# A nanobody against a cyanobacterial pentapeptide repeat protein

The surface that this nanobody covered was a helical face with an exposed phenylalanine, bordered by a short loop carrying an aspartate. It belonged to a pentapeptide repeat-containing protein from Cyanophyceae, and the sequence used may be one domain of that protein. All structures were computed, and each outcome reflects how a structure prediction model scored the variant's interface, with nothing measured.

Target sequence: MIYQPNNSISIGGNAIGNNISAGGNIQGSPKSVVGGGSSEFNERQQLKSDLQEVQNILFTLRTEKPDISQSQEVAKLTRETSKPLQERLINAFVAGGKTAIEEFLDIPYVNVVVAAIEGWNS

Starting nanobody: DVQLVESGGGLVQPGGSLRLSCAASESPFSRYLYAWYRQGPGEQRELVAVIFSSGTIKYADSVKGRFTISRDNAKNMVYLLMSNLRPEDTAVYYCNRDPRGPWGQGTQVTVSS

The two are predicted to dock like this:
Amino acid sequence: MIYQPNNSISIGGNAIGNNISAGGNIQGSPKSVVGGGSSEFNERQQLKSDLQEVQNILFTLRTEKPDISQSQEVAKLTRETSKPLQERLINAFVAGGKTAIEEFLDIPYVNVVVAAIEGWNS
Amino acid sequence: DVQLVESGGGLVQPGGSLRLSCAASESPFSRYLYAWYRQGPGEQRELVAVIFSSGTIKYADSVKGRFTISRDNAKNMVYLLMSNLRPEDTAVYYCNRDPRGPWGQGTQVTVSS
């Protein structure tokens, strides 16, 4: 999955026009014809929301325990975020690398969030 | 390492107002959260307000409704507008983007009749 940082609208083609699964399902088919542009917008908004949730957890944690280690932060994120959230972050990272993640994070949190995703994906 | 410079503190009567400023000298200013903290005499430093790069804002319960945090990305400035000040707001106020430090000198706010 490849994120685009701009807010452009993708036109959903008809189900037949995409090269692969006319009326097909879901799972990463090369083209989704139903709501394609809307689906990409929703995925980007979901990723933004996920990363804001992660960042809020980390901000709270660093405020309460300024001497907390990175490994403790990763452990806390692992416990306090859902598996679907973790999977979405993994998928975004695999598709677009650090750049896909850092767009939605304040700089002090980029490295620890990347470390968490790398640990989840191992 | 870059330090944030706080200013705008002073002596004010209860019920008064002050605007604190925090100047950042580095880019990319817009990619950082900024937070105001305060430390009263003999107290631990506590969070007052935070503004994330997304524009999301959070306040400590003790200042909600009285204080307003804002940022100006074009001028690399963060502000804290303090209204209806009380003696318990007396503290050194610090601006920071990482609660782990480093911390600047802060700016003193004293609320006294």
């Amino acid at each position: 999955m490849i994120y685009q940082p701009n807010n452009s609208i993708s036109i959903g083609g008809n189900a037949i026009g995409n090269n692969i699964s006319a009326g097909g399902n879901i799972q990463g088919s090369p083209k989704s014809v139903v709501g394609g542009g809307s689906s990409e917008f929703n995925e980007r908004q979901q990723l933004k929301s996920d990363l804001q949730e992660v960042q809020n957890i980390l901000f709270t944690l660093r405020t309460e325990k300024p001497d907390i280690s990175q490994s403790q932060e990763v452990a806390k994120l692992t416990r306090e975020t859902s598996k679907p959230l973790q999977e979405r972050l993994i998928n975004a990272f695999v598709a677009g690398g650090k750049t896909a993640i850092e767009e939605f994070l304040d700089i002090p949190y980029v490295n620890v969030v990347v470390a968490a995703i790398e640990g989840w994906n191992s | 390492d870059v330090q944030l410079v706080e200013s705008g503190g002073g002596l004010v009567q209860p019920g008064g107002s002050l605007r604190l400023s925090c100047a950042a000298s580095e880019s990319p200013f817009s990619r950082y959260l900024y937070a105001w903290y305060r430390q009263g005499p003999g107290e631990q430093r506590e969070l007052v307000a935070v503004i994330f790069s997304s524009g999301t804002i959070k306040y400590a319960d003790s200042v909600k409704g009285r204080f307003t945090i804002s940022r100006d990305n074009a001028k690399n400035m963060v502000y804290l507008l303090m209204s209806n000040l009380r003696p318990e707001d007396t503290a050194v106020y610090y601006c920071n983007r990482d609660p782990r430090g480093p911390w600047g000198q802060g700016t003193q706010v004293t609320v006294s009749s």

Numbering runs sequentially along each chain, without an antibody scheme. In the starting model, the binder's L33, L47, V50 and F52 gathered around target F59. Binder R31, L33 and S53 made hydrogen bonds along the target's E102 to I107 stretch, Y32 lay against target I107 and P108, and the binder's CDR3 reached target R62, T63 and P66.

Each trial was made on the best design so far and compared with it. Swaps were carried forward only when the variant scored above that design.

## The CDR loops along the target's E102 to P108 stretch

In trial 1, the CDR2 swap S54→R scored below the starting design. Serine had only grazed target Q52, whereas arginine hydrogen-bonded to the backbone of target E103 and rested on F104. The added contacts do not explain the drop, although fixing a long, charged side chain in place can cost more than it returns.

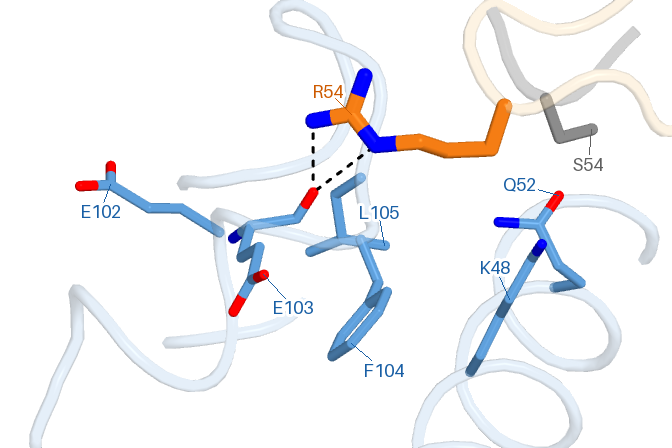
Binder S54→R near target K48, Q52, E103 and F104, with the old side chain in gray, the new one in orange and target residues in blue. These views use one predicted model apiece and draw its polar contacts as dashes; a bond that most other predictions lack is treated as absent in the text.

Trial 2, R31→Y in CDR1, scored far below the starting design. Arginine had lain against target I107, made a backbone-to-backbone hydrogen bond with it and bonded to the backbone of E102. Tyrosine kept only the packing on I107, and the binder shifted. A neutral ring was probably a poor substitute for a flexible, positive side chain beside this acidic stretch.

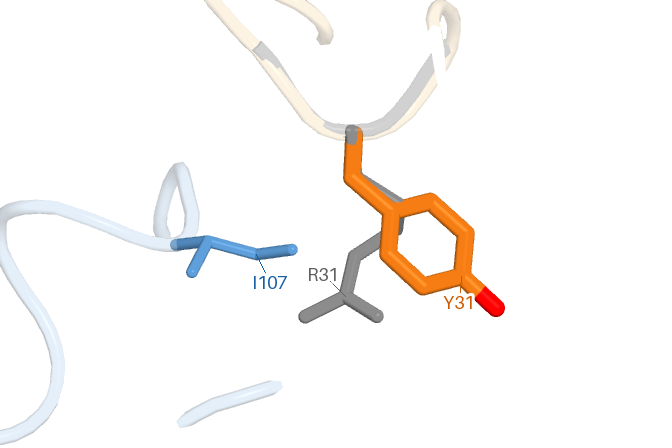
Binder R31→Y beside target I107, with the old binder laid onto the new pose.

With S54→L in trial 3, the variant scored above the starting design and became the best design so far. The binder settled differently, and serine's faint touch on target Q52 gave way to leucine packing against K48 and F104. A nonpolar side chain can suit both an aromatic ring and the hydrocarbon stem of a lysine, which may have helped.

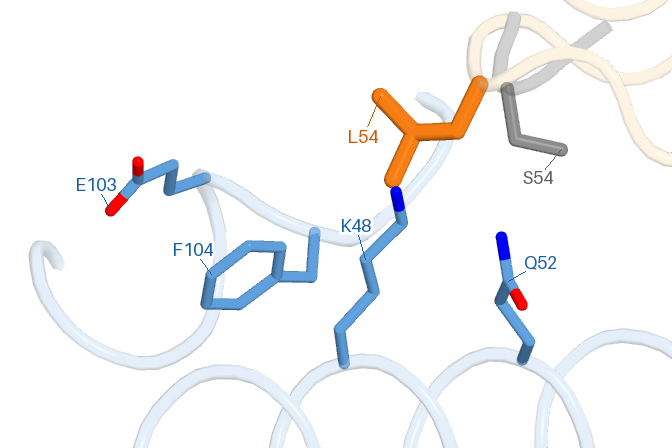
Binder S54→L among target K48, Q52, E103 and F104.

Trial 4 made the swap L54→G, which scored above the leucine design and replaced it. Glycine gave up the packing on target F104 and scarcely reached K48, but the binder moved so that its F52 and T56 both lay against target Q52. Glycine allows backbone angles that other residues resist, so it may have let CDR2 seat better. Across serine, arginine, leucine and glycine, the placement of the loop seemed to matter more than this residue's own contacts.

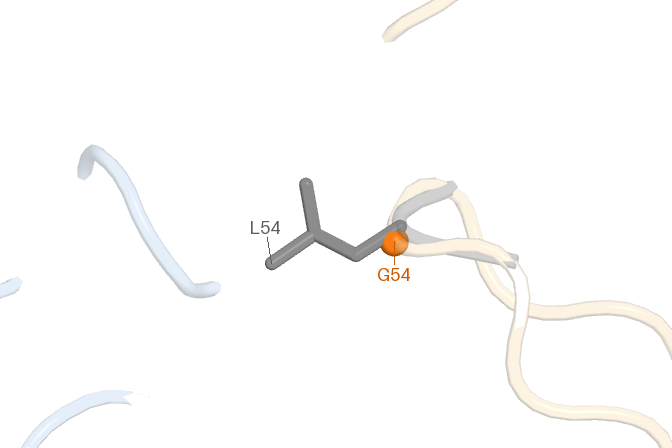
Binder L54→G, with the old binder laid onto the new pose and no target residue close enough to be drawn.

In trial 5, the CDR3 swap R97→I scored below the best design so far. Arginine had only brushed target P108, and isoleucine made no lasting target contact. The binder shifted, however, and its F52 and T56 came away from target Q52. The arginine may have supported the binding orientation indirectly.

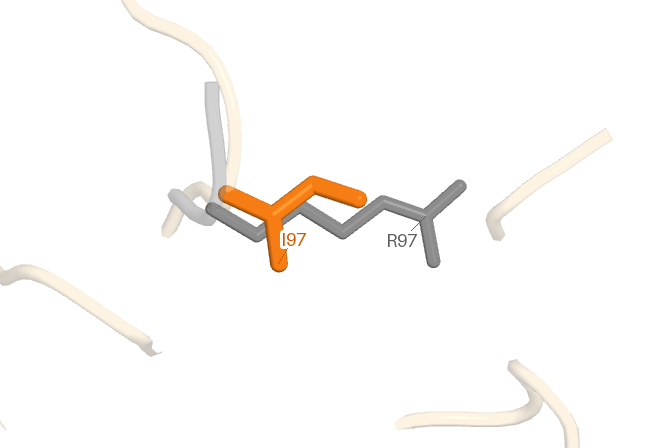
Binder R97→I, with no target residue close enough to be drawn.

## The target helix and the loop beside it

Trial 6, F52→Y in CDR2, scored below the best design so far. The binder's phenylalanine had packed against target Q52, Q55, F59 and D106. Tyrosine kept the two glutamines and added a hydrogen bond to target N56, but lost F59 and D106 as the pose changed. Satisfying the new hydroxyl apparently drew the ring away from more useful packing.

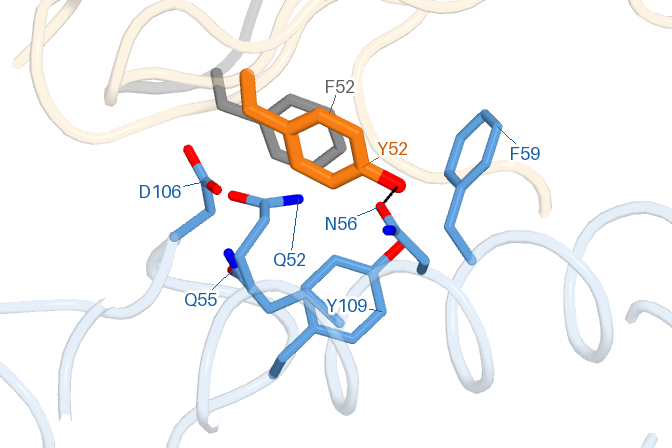
Binder F52→Y among target Q52, Q55, N56, F59, D106 and Y109.

Trial 7 combined L33→E in CDR1 with Y59→F in CDR2, and the pair scored far below the best design so far. Leucine had packed against target F59, D106 and Y109. Glutamate kept the backbone hydrogen bond to D106 and both touched and hydrogen-bonded to Y109, but it lost F59 and brought a negative charge close to D106. The binder moved, and its F52 and T56 left target Q52. Binder position 59 had no steady contact in either form, making glutamate the likelier cause, though neither swap was tested alone.

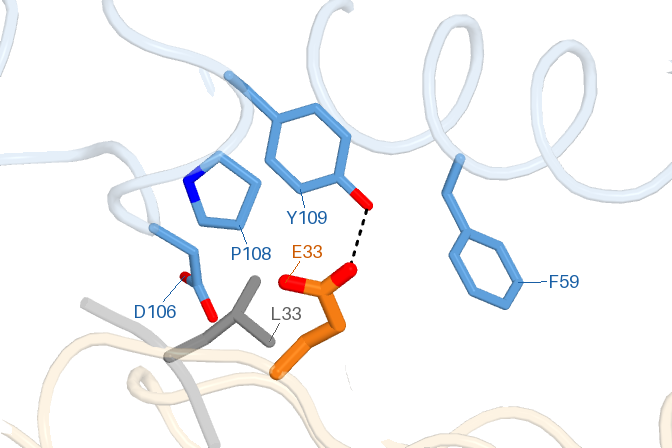
Binder L33→E beside target F59, D106, P108 and Y109.

The swap F52→L in trial 8 also scored far below the best design so far. The model could not place this variant with confidence, so its contacts were unknown. Leucine is hydrophobic too, but it probably could not replace the broad, flat ring that had spanned from target Q52 and Q55 to F59 and D106.

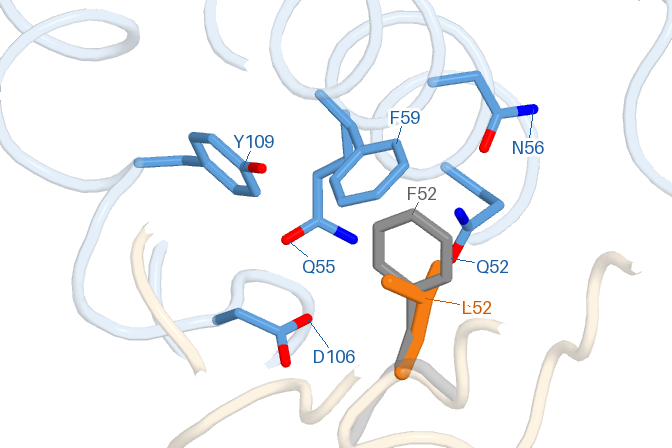
Binder F52→L near target Q52, Q55, F59 and D106, with the variant laid onto the earlier design's pose.

In trial 9, R31→N scored far below the best design so far. Asparagine preserved both the packing and the backbone hydrogen bond with target I107, but lacked arginine's bond to the E102 backbone. As the binder shifted, its L33 and F52 lost their packing on target D106, and F52 also left Q52. Like tyrosine, asparagine lacks arginine's reach and charge, either of which may have steadied this edge.

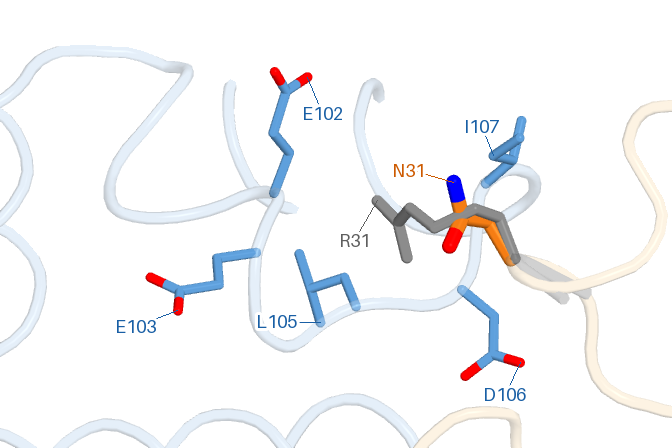
Binder R31→N beside target E102, E103, L105, D106 and I107.

## The CDR2 loop and its neighbors

Trial 10, K58→E at the end of CDR2, scored about level with the best design so far and was not kept. Lysine had rested on target I16, while glutamate, in a shifted pose, just skimmed target N56. Since reversing the charge made so little difference, neither the positive charge nor the I16 contact appeared important.

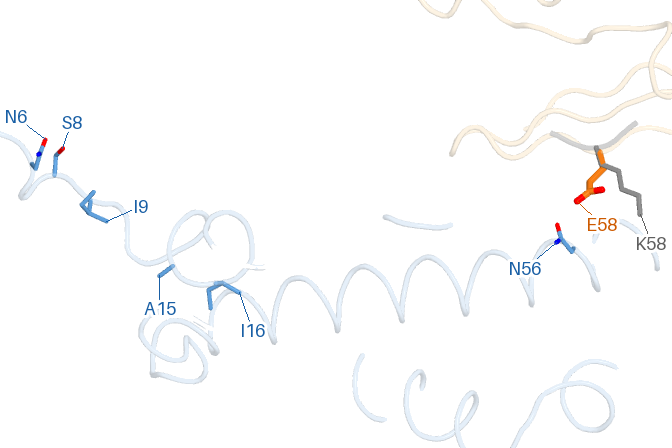
Binder K58→E near target N6, S8, I9, A15, I16 and N56.

In trial 11, the CDR1 swap A35→F scored about the same as the best design so far, so alanine stayed. Both side chains packed against target F59. With the larger one, the binder shifted, its L33 reached target P108, and its R100 was no longer close to the like-charged target R62. These changes looked favorable, and the contacts do not explain why they brought no gain.

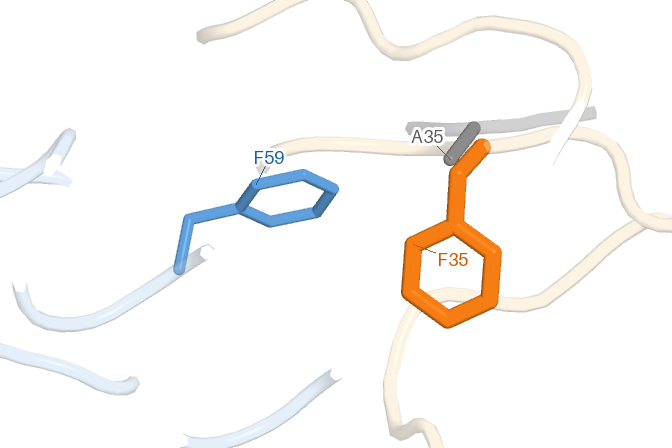
Binder A35→F against target F59.

Trial 12 introduced S53→R in CDR2 and scored far below the best design so far. Serine had hydrogen-bonded to target D106 through both its backbone and its side chain, and the arginine variant had no reliable predicted placement. A positive charge might seem a natural partner for aspartate, but the close fit probably called for a short side chain.

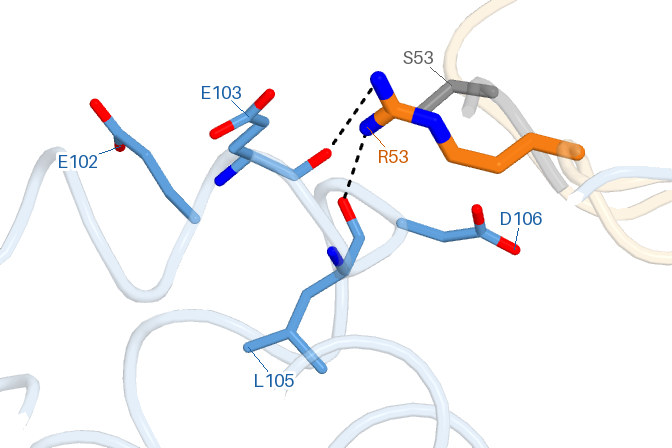
Binder S53→R near target E102, E103, L105 and D106.

With F52→K in trial 13, the design scored far below the best design so far. No dependable binding geometry emerged to compare with the ring's packing on target Q52, Q55, F59 and D106. Lysine offered a thin, charged chain in place of a flat surface. Together with tyrosine and leucine, it suggested that this site favored an aromatic ring with no polar tip.

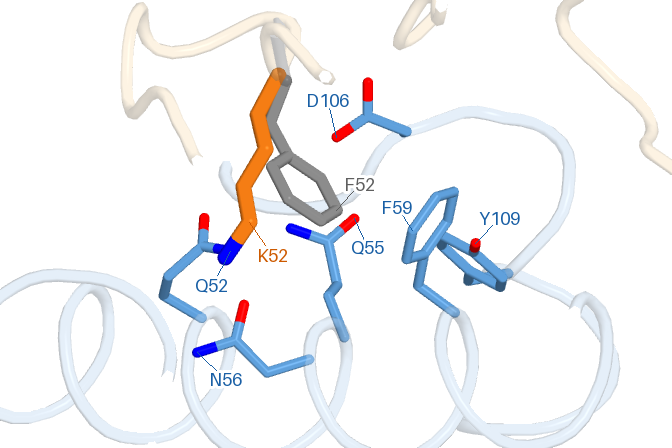
Binder F52→K near target Q52, Q55, F59 and D106, with the variant laid onto the earlier design's pose.

Trial 14, S53→G, scored far below the best design so far. Glycine kept the backbone hydrogen bond to target D106 but had no hydroxyl for the second bond. The binder shifted, its L33 lost both hydrogen bonding and packing with D106, and its F52 left target Q52. The serine hydroxyl probably anchored a wider network, so the swap to glycine that had helped one position along was costly here.

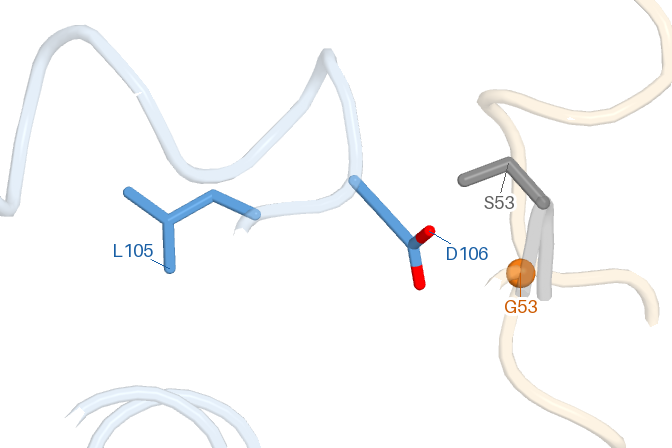
Binder S53→G beside target L105 and D106.

## CDR1 and the flanks of the interface

Trial 15 paired P28→L in CDR1 with K58→N in CDR2. It scored above the best design so far, and both swaps were carried forward. The pose changed, with leucine lying against target I107 as proline had, and asparagine trading lysine's contact with target I16 for a light touch on N56. Leucine may have fitted the nonpolar I107 better or relaxed the loop, but the contacts gave no clear explanation, and neither swap could be credited alone.

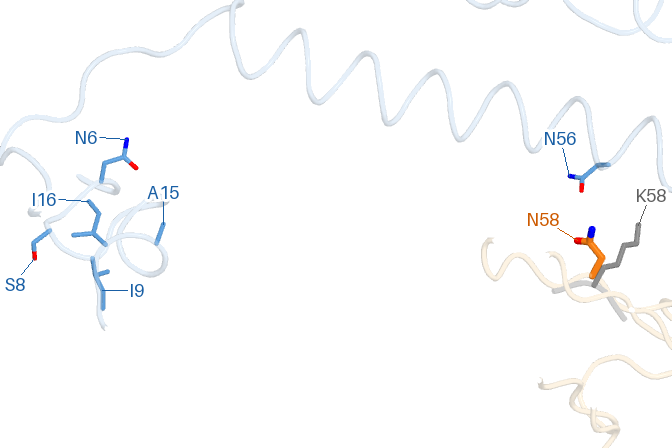
Binder K58→N near target N6, S8, I9, A15, I16 and N56.

In trial 16, L33→R together with N58→Q scored far below the best design so far. The model found no convincing arrangement for the complex. Leucine had been tucked against target F59, D106 and Y109, whereas the binder's asparagine had hardly met target N56. A long, charged residue in the largely nonpolar site was the more plausible cause, though the pairing left that uncertain.

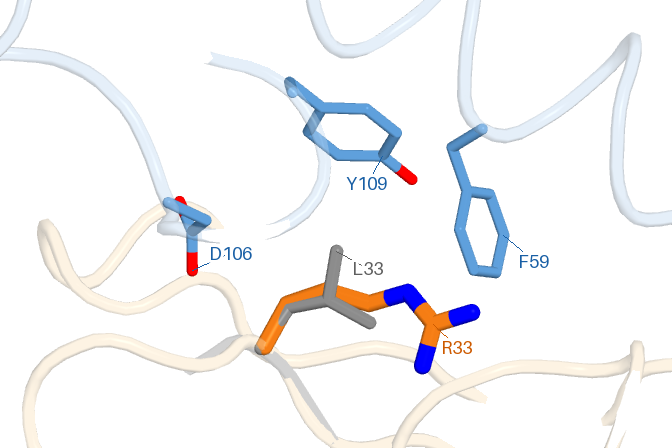
Binder L33→R near target F59, D106 and Y109, with the variant laid onto the earlier design's pose.

The swap R31→W in trial 17 scored far below the best design so far, and the variant could not be positioned reliably. By this stage, arginine still packed on target I107 and shared a backbone hydrogen bond with it, but no longer bonded to E102. That bond alone was therefore unlikely to explain the preference for arginine. Its slender shape or positive charge, which tyrosine, asparagine and tryptophan all lack, may have mattered more.

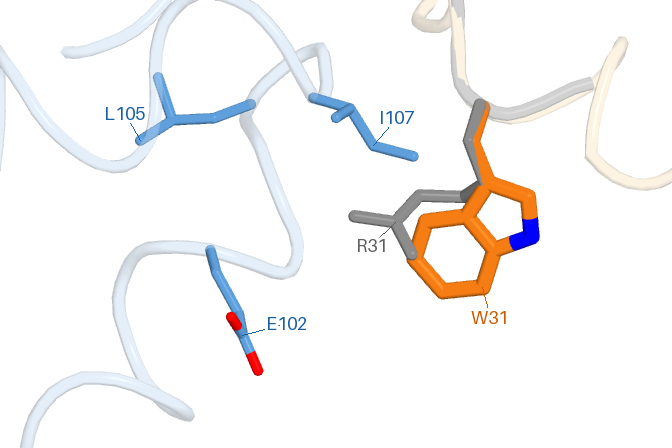
Binder R31→W near target E102, L105 and I107, with the variant laid onto the earlier design's pose.

Trial 18 joined R31→W with the CDR3 swap P99→W and scored far below the best design so far. Arginine had contacted target I107 and proline had rested on target R62 and T63, but the variant's placement was too uncertain to show what replaced them. Because R31→W alone had already caused a large drop, this trial said little about position 99, except that tryptophan there did not rescue the design.

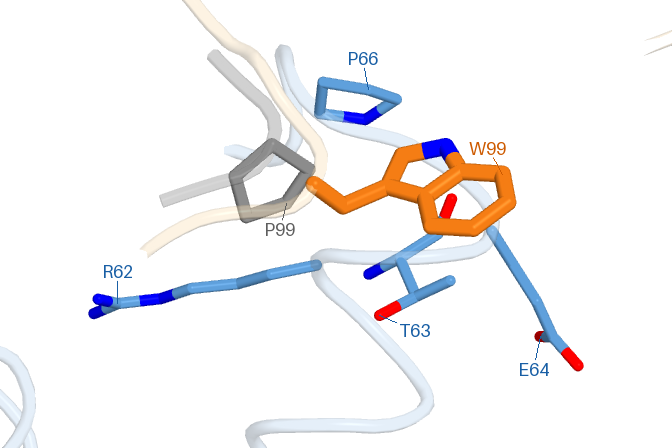
Binder P99→W near target R62, T63, E64 and P66, with the variant laid onto the earlier design's pose.

In trial 19, L33→M scored far below the best design so far. Methionine retained the packing on target F59 and D106 and the backbone hydrogen bond to D106, but lost Y109. The binder shifted, its A35 left target F59, and its F52 and T56 left target Q52. Being hydrophobic was apparently not enough here. Leucine's branched shape, absent from methionine, glutamate and arginine, probably helped hold the surrounding contacts in place.

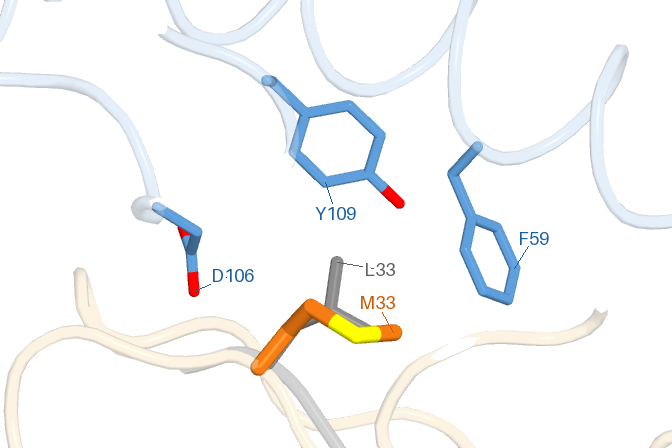
Binder L33→M beside target F59, D106 and Y109.

## The interface as a whole

The best design overall came from trial 15. It differed from the start by P28→L, S54→G and K58→N, scored far above it, and had a confidently predicted interface.

Final nanobody: DVQLVESGGGLVQPGGSLRLSCAASESLFSRYLYAWYRQGPGEQRELVAVIFSGGTINYADSVKGRFTISRDNAKNMVYLLMSNLRPEDTAVYYCNRDPRGPWGQGTQVTVSS

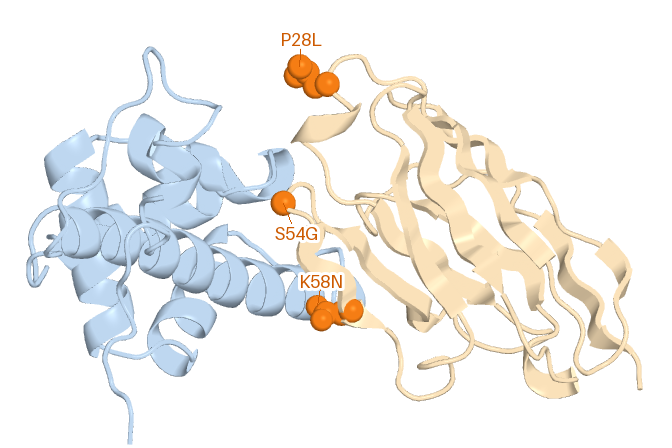
The whole final complex, with the target in pale blue, the binder in pale orange and the side chains that differ from the start as orange spheres.

The predictions favored a binder that covered target F59 with closely fitted nonpolar side chains while hydrogen-bonding to target D106 and I107. Four binder positions stood out: a long, positive arginine at 31 beside the acidic stretch, a branched leucine at 33 between target F59 and Y109, a phenylalanine ring at 52 spanning helix and loop, and a small serine hydroxyl at 53 for target D106. Binder Y32, A35, L47, V50, T56, P99 and R100 completed the modelled contact surface.

The predicted gains came at the margins, from glycine at binder position 54 and from leucine at 28 paired with asparagine at 58. Glutamate at 58 or a larger side chain at 35 made little difference, and arginine was preferred to isoleucine at 97 despite its slight contact. The predictions argued against replacing R31 with a neutral residue, introducing charge at 33 or 52, enlarging or removing the side chain at 53, and placing arginine at 54. They also disfavored seemingly conservative swaps in the core, such as L33→M and F52→Y, where the exact shape of the side chain appeared to count.